# Reshaping a nanobody against dTDP-4-dehydrorhamnose 3,5-epimerase

The starting design was a 114-residue nanobody that sat against an acidic loop and the adjoining strand of its target, dTDP-4-dehydrorhamnose 3,5-epimerase. All structures and effects on binding described here were computed, not measured.

Target sequence: MINKKFTNRKIRDCNFEGVKFIEQDAYQDHRGYYYTVYDDTIDSKNNYVRDKISSSSKNVLRGIHGDYKTTKLITCVHGEVYCVIVDNREDSETFAEWSWEILSLHNRNILVLPPGVGLSYLILSESANILYKWAYDGDYPDIDEQFTLKWDDPILDIYWPIDKPILQPRDS

Starting nanobody: DVQLQESGGGLVQAGGSLRLSCAASGSISDLRSMGWWRQAPGKEREFVARIIGETYTLLADSVKGRFTISIDSAENTLALQMNRLKPEDTAVYYCFARDDQKYWGQGTQVTVSS

Here is the predicted structure of the unmutated complex.
Amino acid sequence: MINKKFTNRKIRDCNFEGVKFIEQDAYQDHRGYYYTVYDDTIDSKNNYVRDKISSSSKNVLRGIHGDYKTTKLITCVHGEVYCVIVDNREDSETFAEWSWEILSLHNRNILVLPPGVGLSYLILSESANILYKWAYDGDYPDIDEQFTLKWDDPILDIYWPIDKPILQPRDS
Amino acid sequence: DVQLQESGGGLVQAGGSLRLSCAASGSISDLRSMGWWRQAPGKEREFVARIIGETYTLLADSVKGRFTISIDSAENTLALQMNRLKPEDTAVYYCFARDDQKYWGQGTQVTVSS
Repeated sequence: MINKKFTNRKIRDCNFEGVKFIEQDAYQDHRGYYYTVYDDTIDSKNNYVRDKISSSSKNVLRGIHGDYKTTKLITCVHGEVYCVIVDNREDSETFAEWSWEILSLHNRNILVLPPGVGLSYLILSESANILYKWAYDGDYPDIDEQFTLKWDDPILDIYWPIDKPILQPRDS
Repeated sequence: DVQLQESGGGLVQAGGSLRLSCAASGSISDLRSMGWWRQAPGKEREFVARIIGETYTLLADSVKGRFTISIDSAENTLALQMNRLKPEDTAVYYCFARDDQKYWGQGTQVTVSS
């Protein structure tokens, strides 16, 4: 049994309580490579019940979205994104602060976000695909359990590498 | 390095008021946010109020409508006005500030008698 060798992972805590950042190697040979996105060594505490993929073109910005119920695992399976997370937990020492990471096919980095952390990303490549795994108990969060923050909110003061991202109306 | 020093704590009857102050050794305008936490005996430290960028304020549900947080730029102090105090508000109140680092004061005791 050699599966433990293929899941070399470096897990570190981020500045925000409960956020984890995961770096991992891929198994590679003459045919290409593969890597494990998820197994219970990442998170055995949460019941992941829904997987989603988004596909977006260059300069699209998605987010900032979140809720107070769902734990999310996020990774880029094609392309490259500038990912921004925001701590929207009102009693957190880091409330209204943000952090960024590059998620890409090449780095295979993974973010795990607890409830109350907002998620957004800007597509840097010609296109990108983001895989989400959602963990929650019971039903999908209702609209009033969700939040949206403006990408250019002056209180958040987020740095974005472009001025005019392509948005949907609720994100503007 | 920012040093924080609280003052204004004390003993007060239920229904009364107190005003806490927090003096900072550096300019408050250089801080990203400031706030107040409190800790009652045997409990974890809990959030009370914060102010971000001198204008955005947030209060915990348990104190909303009774407490007000403000900055006095001229005195370079953070204040917490506490009205209609309850015995449940009895705690050590800590001033908190943040830039790239976190800064905590040593705390000031507030005791609300019934």

Numbering runs sequentially along each chain, not by an antibody scheme. In the binder's CDR2, Arg50 hydrogen-bonded to the backbone of target Glu90 and Ser92, and joined Ile52, Tyr56 and Leu58 around target Phe95. Binder Arg32 and Arg98 formed salt bridges with target Glu97. Target Glu93 paired with binder Lys102 and lay against binder Trp37, Phe96 and Trp104, while framework Phe47 rested on target Asp91.

## Design 1: R50Y/Y56W/R98K

The R50Y/Y56W/R98K variant looked like a far worse binder in the prediction than the starting design. No reliable pose emerged. Tyrosine probably could not reproduce Arg50's hydrogen bonds to the target backbone, but the Phe95 contact at binder position 56 and the Glu97 salt bridge at 98 were altered too.

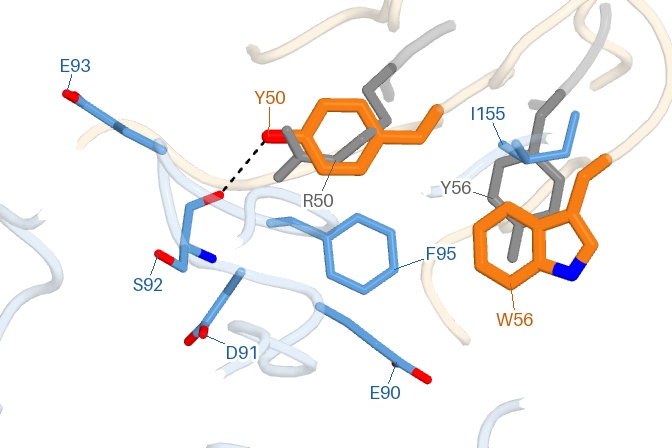
R50Y and Y56W near target Glu90, Ser92 and Phe95, with old side chains gray, new ones orange and target residues blue. Throughout, dashed lines are the polar contacts of just the one model drawn; the text goes by what most predictions agree on, which may be fewer bonds.

## Design 2: L58W/F96R/R98K

The model suggested that L58W/F96R/R98K left affinity much lower than before, and the binder's placement was uncertain. Binder Leu58 had touched target Glu90 and Phe95, and binder Phe96 had lain against Glu93. Adding positive charge beside that glutamate was evidently not enough to rescue this combination.

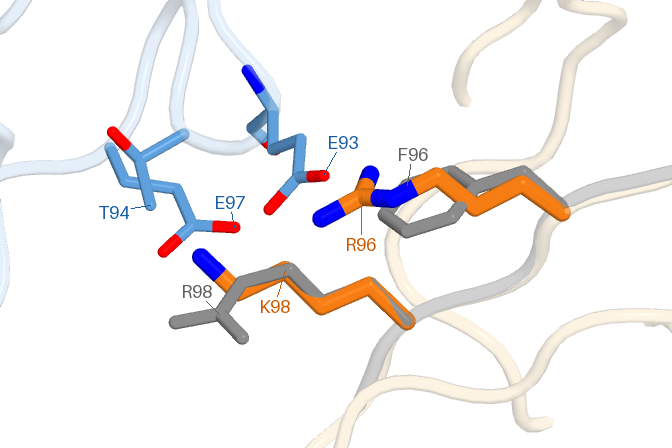
R98K and F96R laid onto the earlier pose, near target Glu93 and Glu97.

## Design 3: R50K/I52L/F96R

When R50K/I52L/F96R was modeled, the complex was strongly destabilized and had no dependable pose. The first two changes look conservative, but both reshaped side chains touching target Phe95, while the third again removed the ring beside target Glu93.

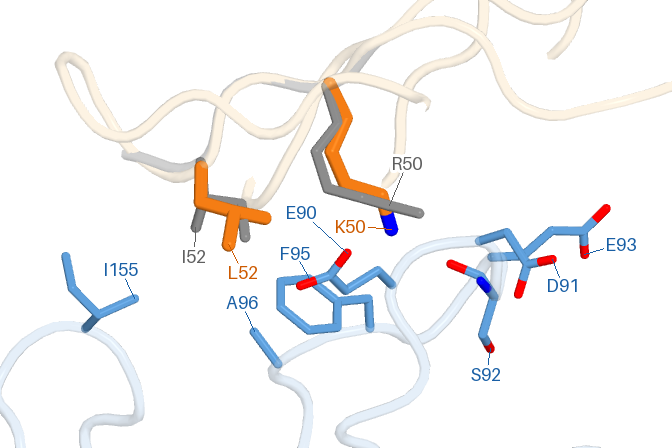
R50K and I52L laid onto the earlier pose, near target Glu90, Ser92 and Phe95.

## Design 4: T55L/R98H

Predicted affinity for T55L/R98H fell sharply, again without a trustworthy pose. Binder Thr55 had only grazed target Ile155, so the likelier cause was at 98, where a shorter, mostly neutral histidine would struggle to keep the salt bridge to target Glu97.

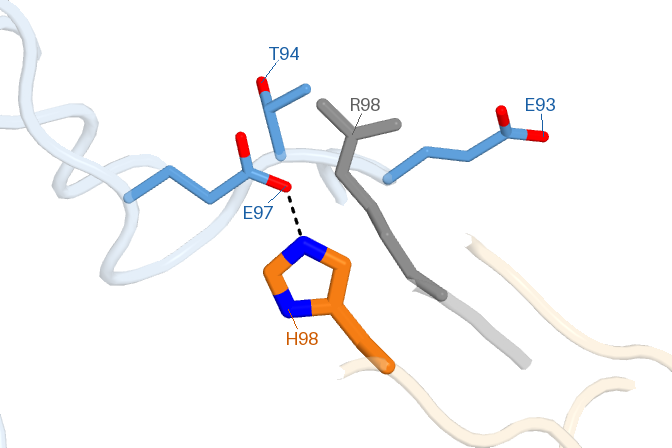
R98H near target Glu93, Thr94 and Glu97.

## Design 5: S33Q/M34I/G53K

The S33Q/M34I/G53K variant looked like a far better binder in the model and became the running best. None of the original residues had made steady contact. Now binder Gln33 hydrogen-bonded to the backbone of target Phe95, while Lys53 reached a second target loop, bonding to the Ile155 backbone and forming a salt bridge with Asp157. Ile34 made no lasting contact, but binder Trp37 picked up target Ser92, and Tyr56 picked up Ile155. The longer side chains plausibly extended the interface while sparing its core.

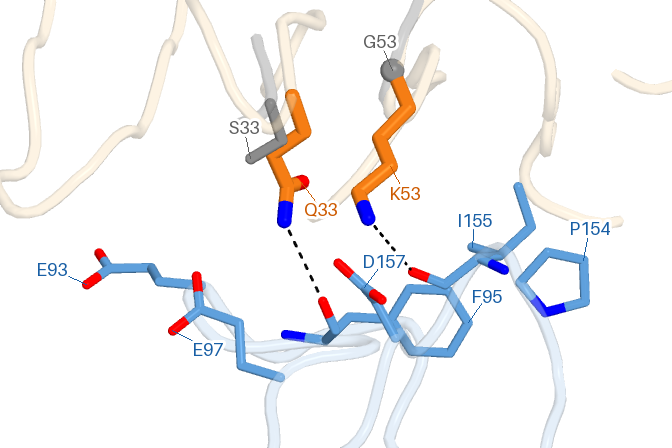
S33Q and G53K near target Phe95, Ile155 and Asp157.

## Design 6: L58I/K102E

The model suggested that L58I/K102E lowered affinity relative to the running best. Binder Glu102 replaced the salt bridge to target Glu93 with a close pair of negative charges, the most obvious liability. Ile58 kept target Phe95 but lost Glu90, and binder Arg32 no longer packed against Glu97.

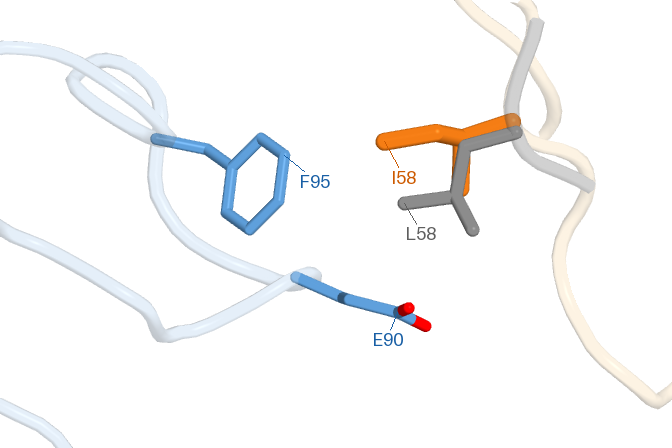
L58I near target Glu90 and Phe95.

## Design 7: E54N/L58F

When E54N/L58F was modeled, the complex was stabilized, and both changes were carried forward. Binder Phe58 gave up leucine's contact with target Glu90 but spanned Phe95 and Ile155, a hydrophobic pair suited to a ring. Position 54 made no steady contact before or after, though removing an acid may have helped near this acidic surface. The gain came despite losing binder Arg32's packing against Glu97 and Gln33's bond to Phe95.

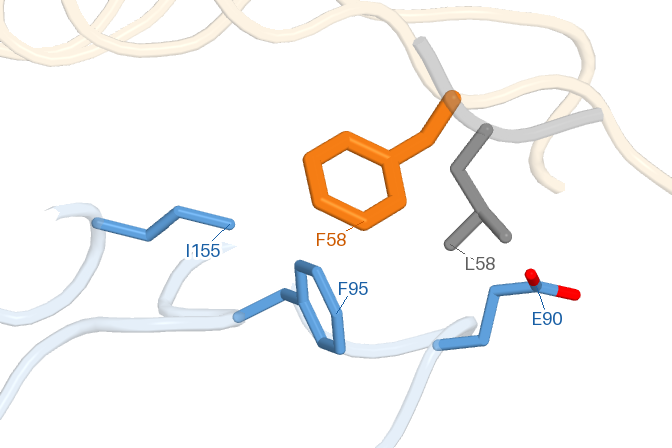
L58F near target Glu90, Phe95 and Ile155.

## Design 8: Q33A/L59F

Predicted affinity for Q33A/L59F dropped far below the running best. Binder Gln33 had by then been hydrogen-bonding to the backbone of target Glu93, which alanine's side chain cannot do. Position 59 only brushed target Glu90 with either residue, so losing the glutamine seemed the likelier explanation.

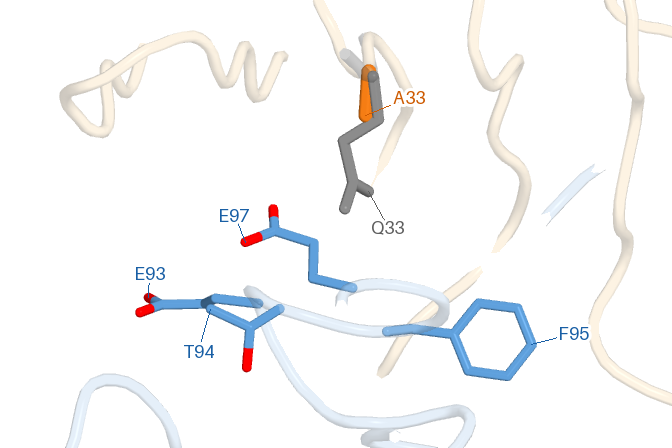
Q33A near target Glu93 and Phe95.

## Design 9: R50Y/Y56E

The R50Y/Y56E variant was predicted to be a much worse binder than the running best, and no convincing pose was found. Besides removing Arg50's hold on the target backbone, it put a charge where binder Tyr56 had covered hydrophobic target Ile155. Either could have been costly.

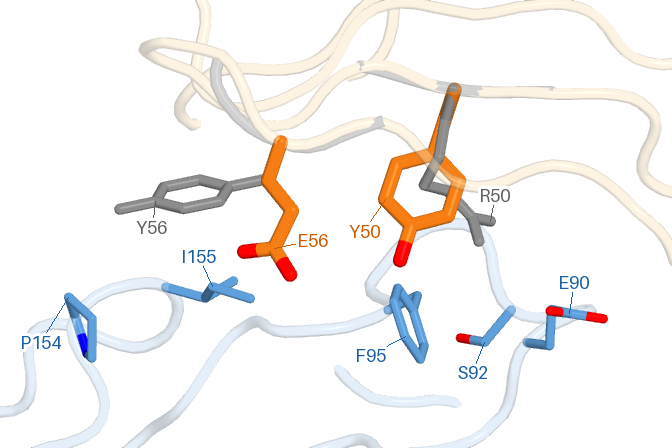
R50Y and Y56E laid onto the earlier pose, near target Glu90, Ser92, Phe95 and Ile155.

## Design 10: L31F/K102S

The model suggested that L31F/K102S raised affinity, making this the running best. Binder Ser102 traded lysine's salt bridge and packing with target Glu93 for a hydrogen bond, so positive charge was dispensable there. Position 31 made no steady contact either way. Binder Phe47 gained a backbone hydrogen bond to target Asp91, and Lys53 now packed against Ile155 instead of bonding to its backbone. These shifts did not clearly explain the gain.

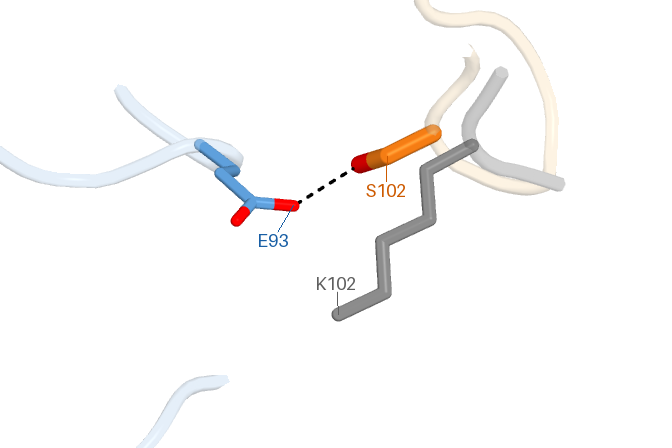
K102S beside target Glu93.

## Design 11: K53R/S102E

When K53R/S102E was modeled, the complex was less stable than the running best. Binder Arg53 kept the salt bridge to target Asp157 but lost lysine's Ile155 contact and its hydrogen bond to the Pro154 backbone. Glu102 again faced target Glu93, presumably repelling it. Some packing was gained elsewhere, but binder Phe47 let go of Asp91, and Ile52 of Phe95.

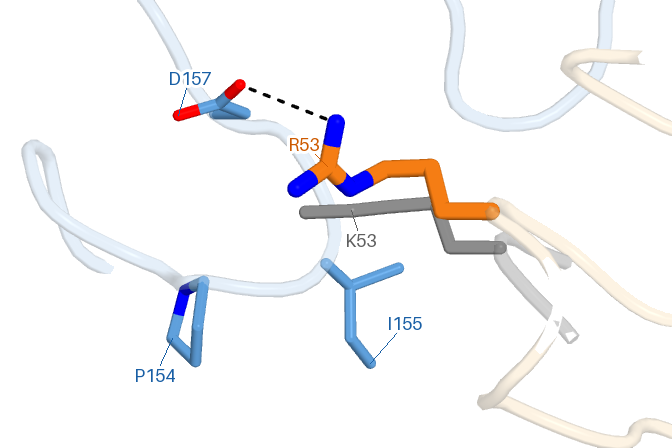
K53R near target Pro154, Ile155 and Asp157.

## Design 12: R50F/I52V

Predicted affinity for R50F/I52V went down steeply, and the pose could not be trusted. A phenylalanine side chain cannot donate Arg50's hydrogen bonds to the target loop, and valine offered less surface than Ile52 to target Phe95.

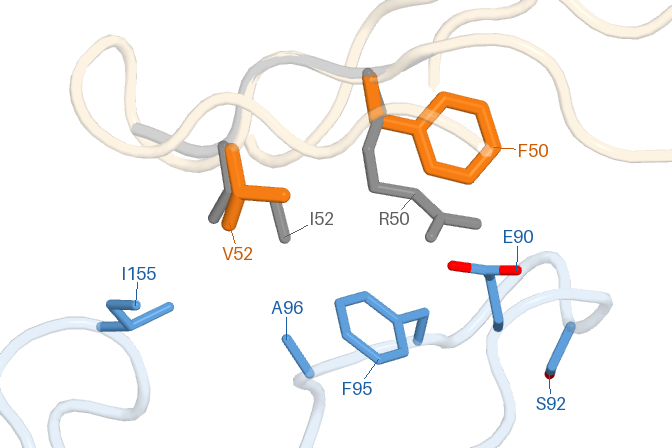
R50F and I52V laid onto the earlier pose, near target Glu90, Ser92 and Phe95.

## Design 13: F96K/R98Y

The F96K/R98Y variant looked like a far weaker binder in the model, with no well-defined pose. It removed both the ring against target Glu93 and the arginine paired with target Glu97. The binder's ring and charge were apparently not interchangeable between these sites.

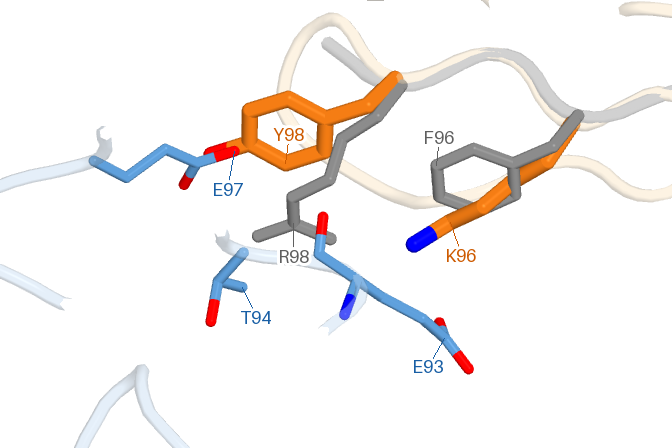
R98Y and F96K laid onto the earlier pose, near target Glu93 and Glu97.

## Design 14: R50K/I52L/S102T

The model suggested that R50K/I52L/S102T left affinity much lower. Binder Lys50 kept the backbone hydrogen bonds to target Glu90 and Ser92 but lost Phe95. Leu52 touched target Phe95 and Ala96, and Thr102 still bonded to Glu93. Although binder Gln33, Lys53 and Phe58 gained contacts, Trp37 lost target Ser92, and Phe47 lost its Glu90 contact and Asp91 hydrogen bond. Arginine's flat guanidinium may therefore have mattered for packing as well as bonding.

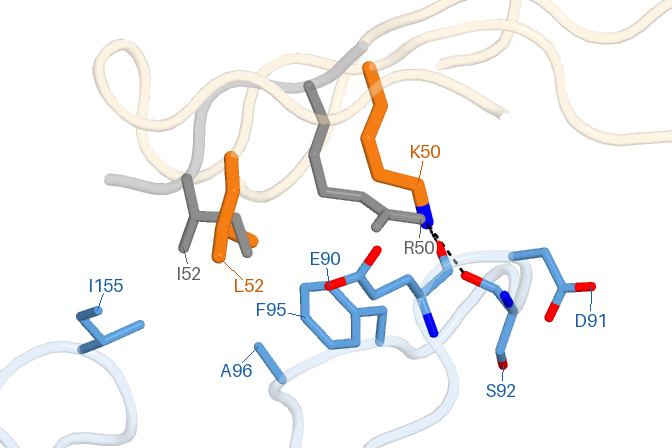
R50K and I52L near target Glu90, Ser92, Phe95 and Ala96.

## Design 15: K53N/F96Y

When K53N/F96Y was modeled, the complex was destabilized. Short, neutral binder Asn53 lost the salt bridge to target Asp157 and only skimmed Pro154 and Ile155, probably the main cost. Tyr96 stayed against target Glu93 and added a hydrogen bond to its backbone, while binder Arg50 lost its bond to Ser92.

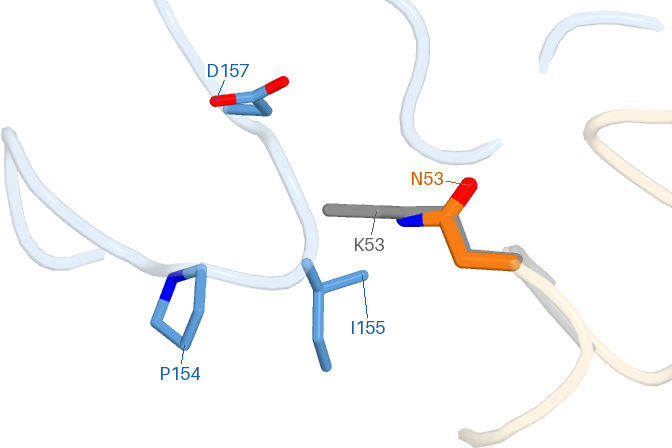
K53N near target Pro154, Ile155 and Asp157.

## What the predictions favor for this target

The best overall was design 10, carrying L31F/S33Q/M34I/G53K/E54N/L58F/K102S. Its interface was confidently modeled, and it was predicted to bind far better than the start.

Final nanobody: DVQLQESGGGLVQAGGSLRLSCAASGSISDFRQIGWWRQAPGKEREFVARIIKNTYTFLADSVKGRFTISIDSAENTLALQMNRLKPEDTAVYYCFARDDQSYWGQGTQVTVSS

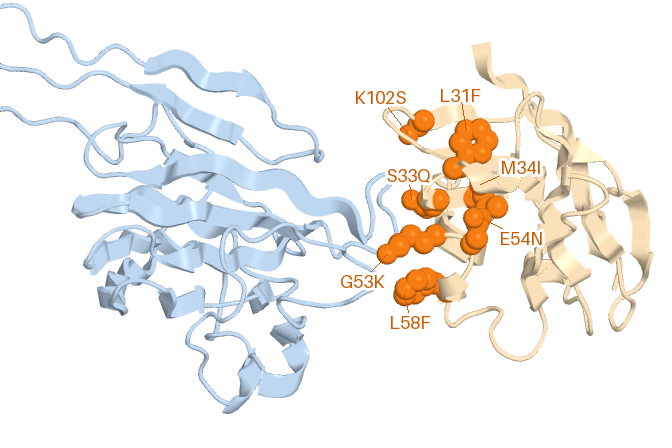
The final complex, with the target pale blue, the binder pale orange and side chains that differ from the start as orange spheres.

Since changes always came in groups, individual preferences remain inferences. The predictions favored keeping binder Arg50 against the target's Glu90–Ser92 backbone and Arg98 paired with Glu97; every design replacing either fared far worse. They favored hydrophobic cover for target Phe95 from binder Ile52 and Phe58, and for Ile155 from Tyr56. Around target Glu93, they favored binder rings at 96 and 104 and a small hydrogen-bond donor, serine, at 102, with framework Trp37 and Phe47 resting on the same loop.

At the edges, the preferred side chains were long and polar: binder Gln33 reaching the target backbone, and Lys53 reaching Asp157 and its loop. The changes to avoid were an acid at binder position 102, a charge replacing the ring at 56 or 96, and short side chains at 33 or 53.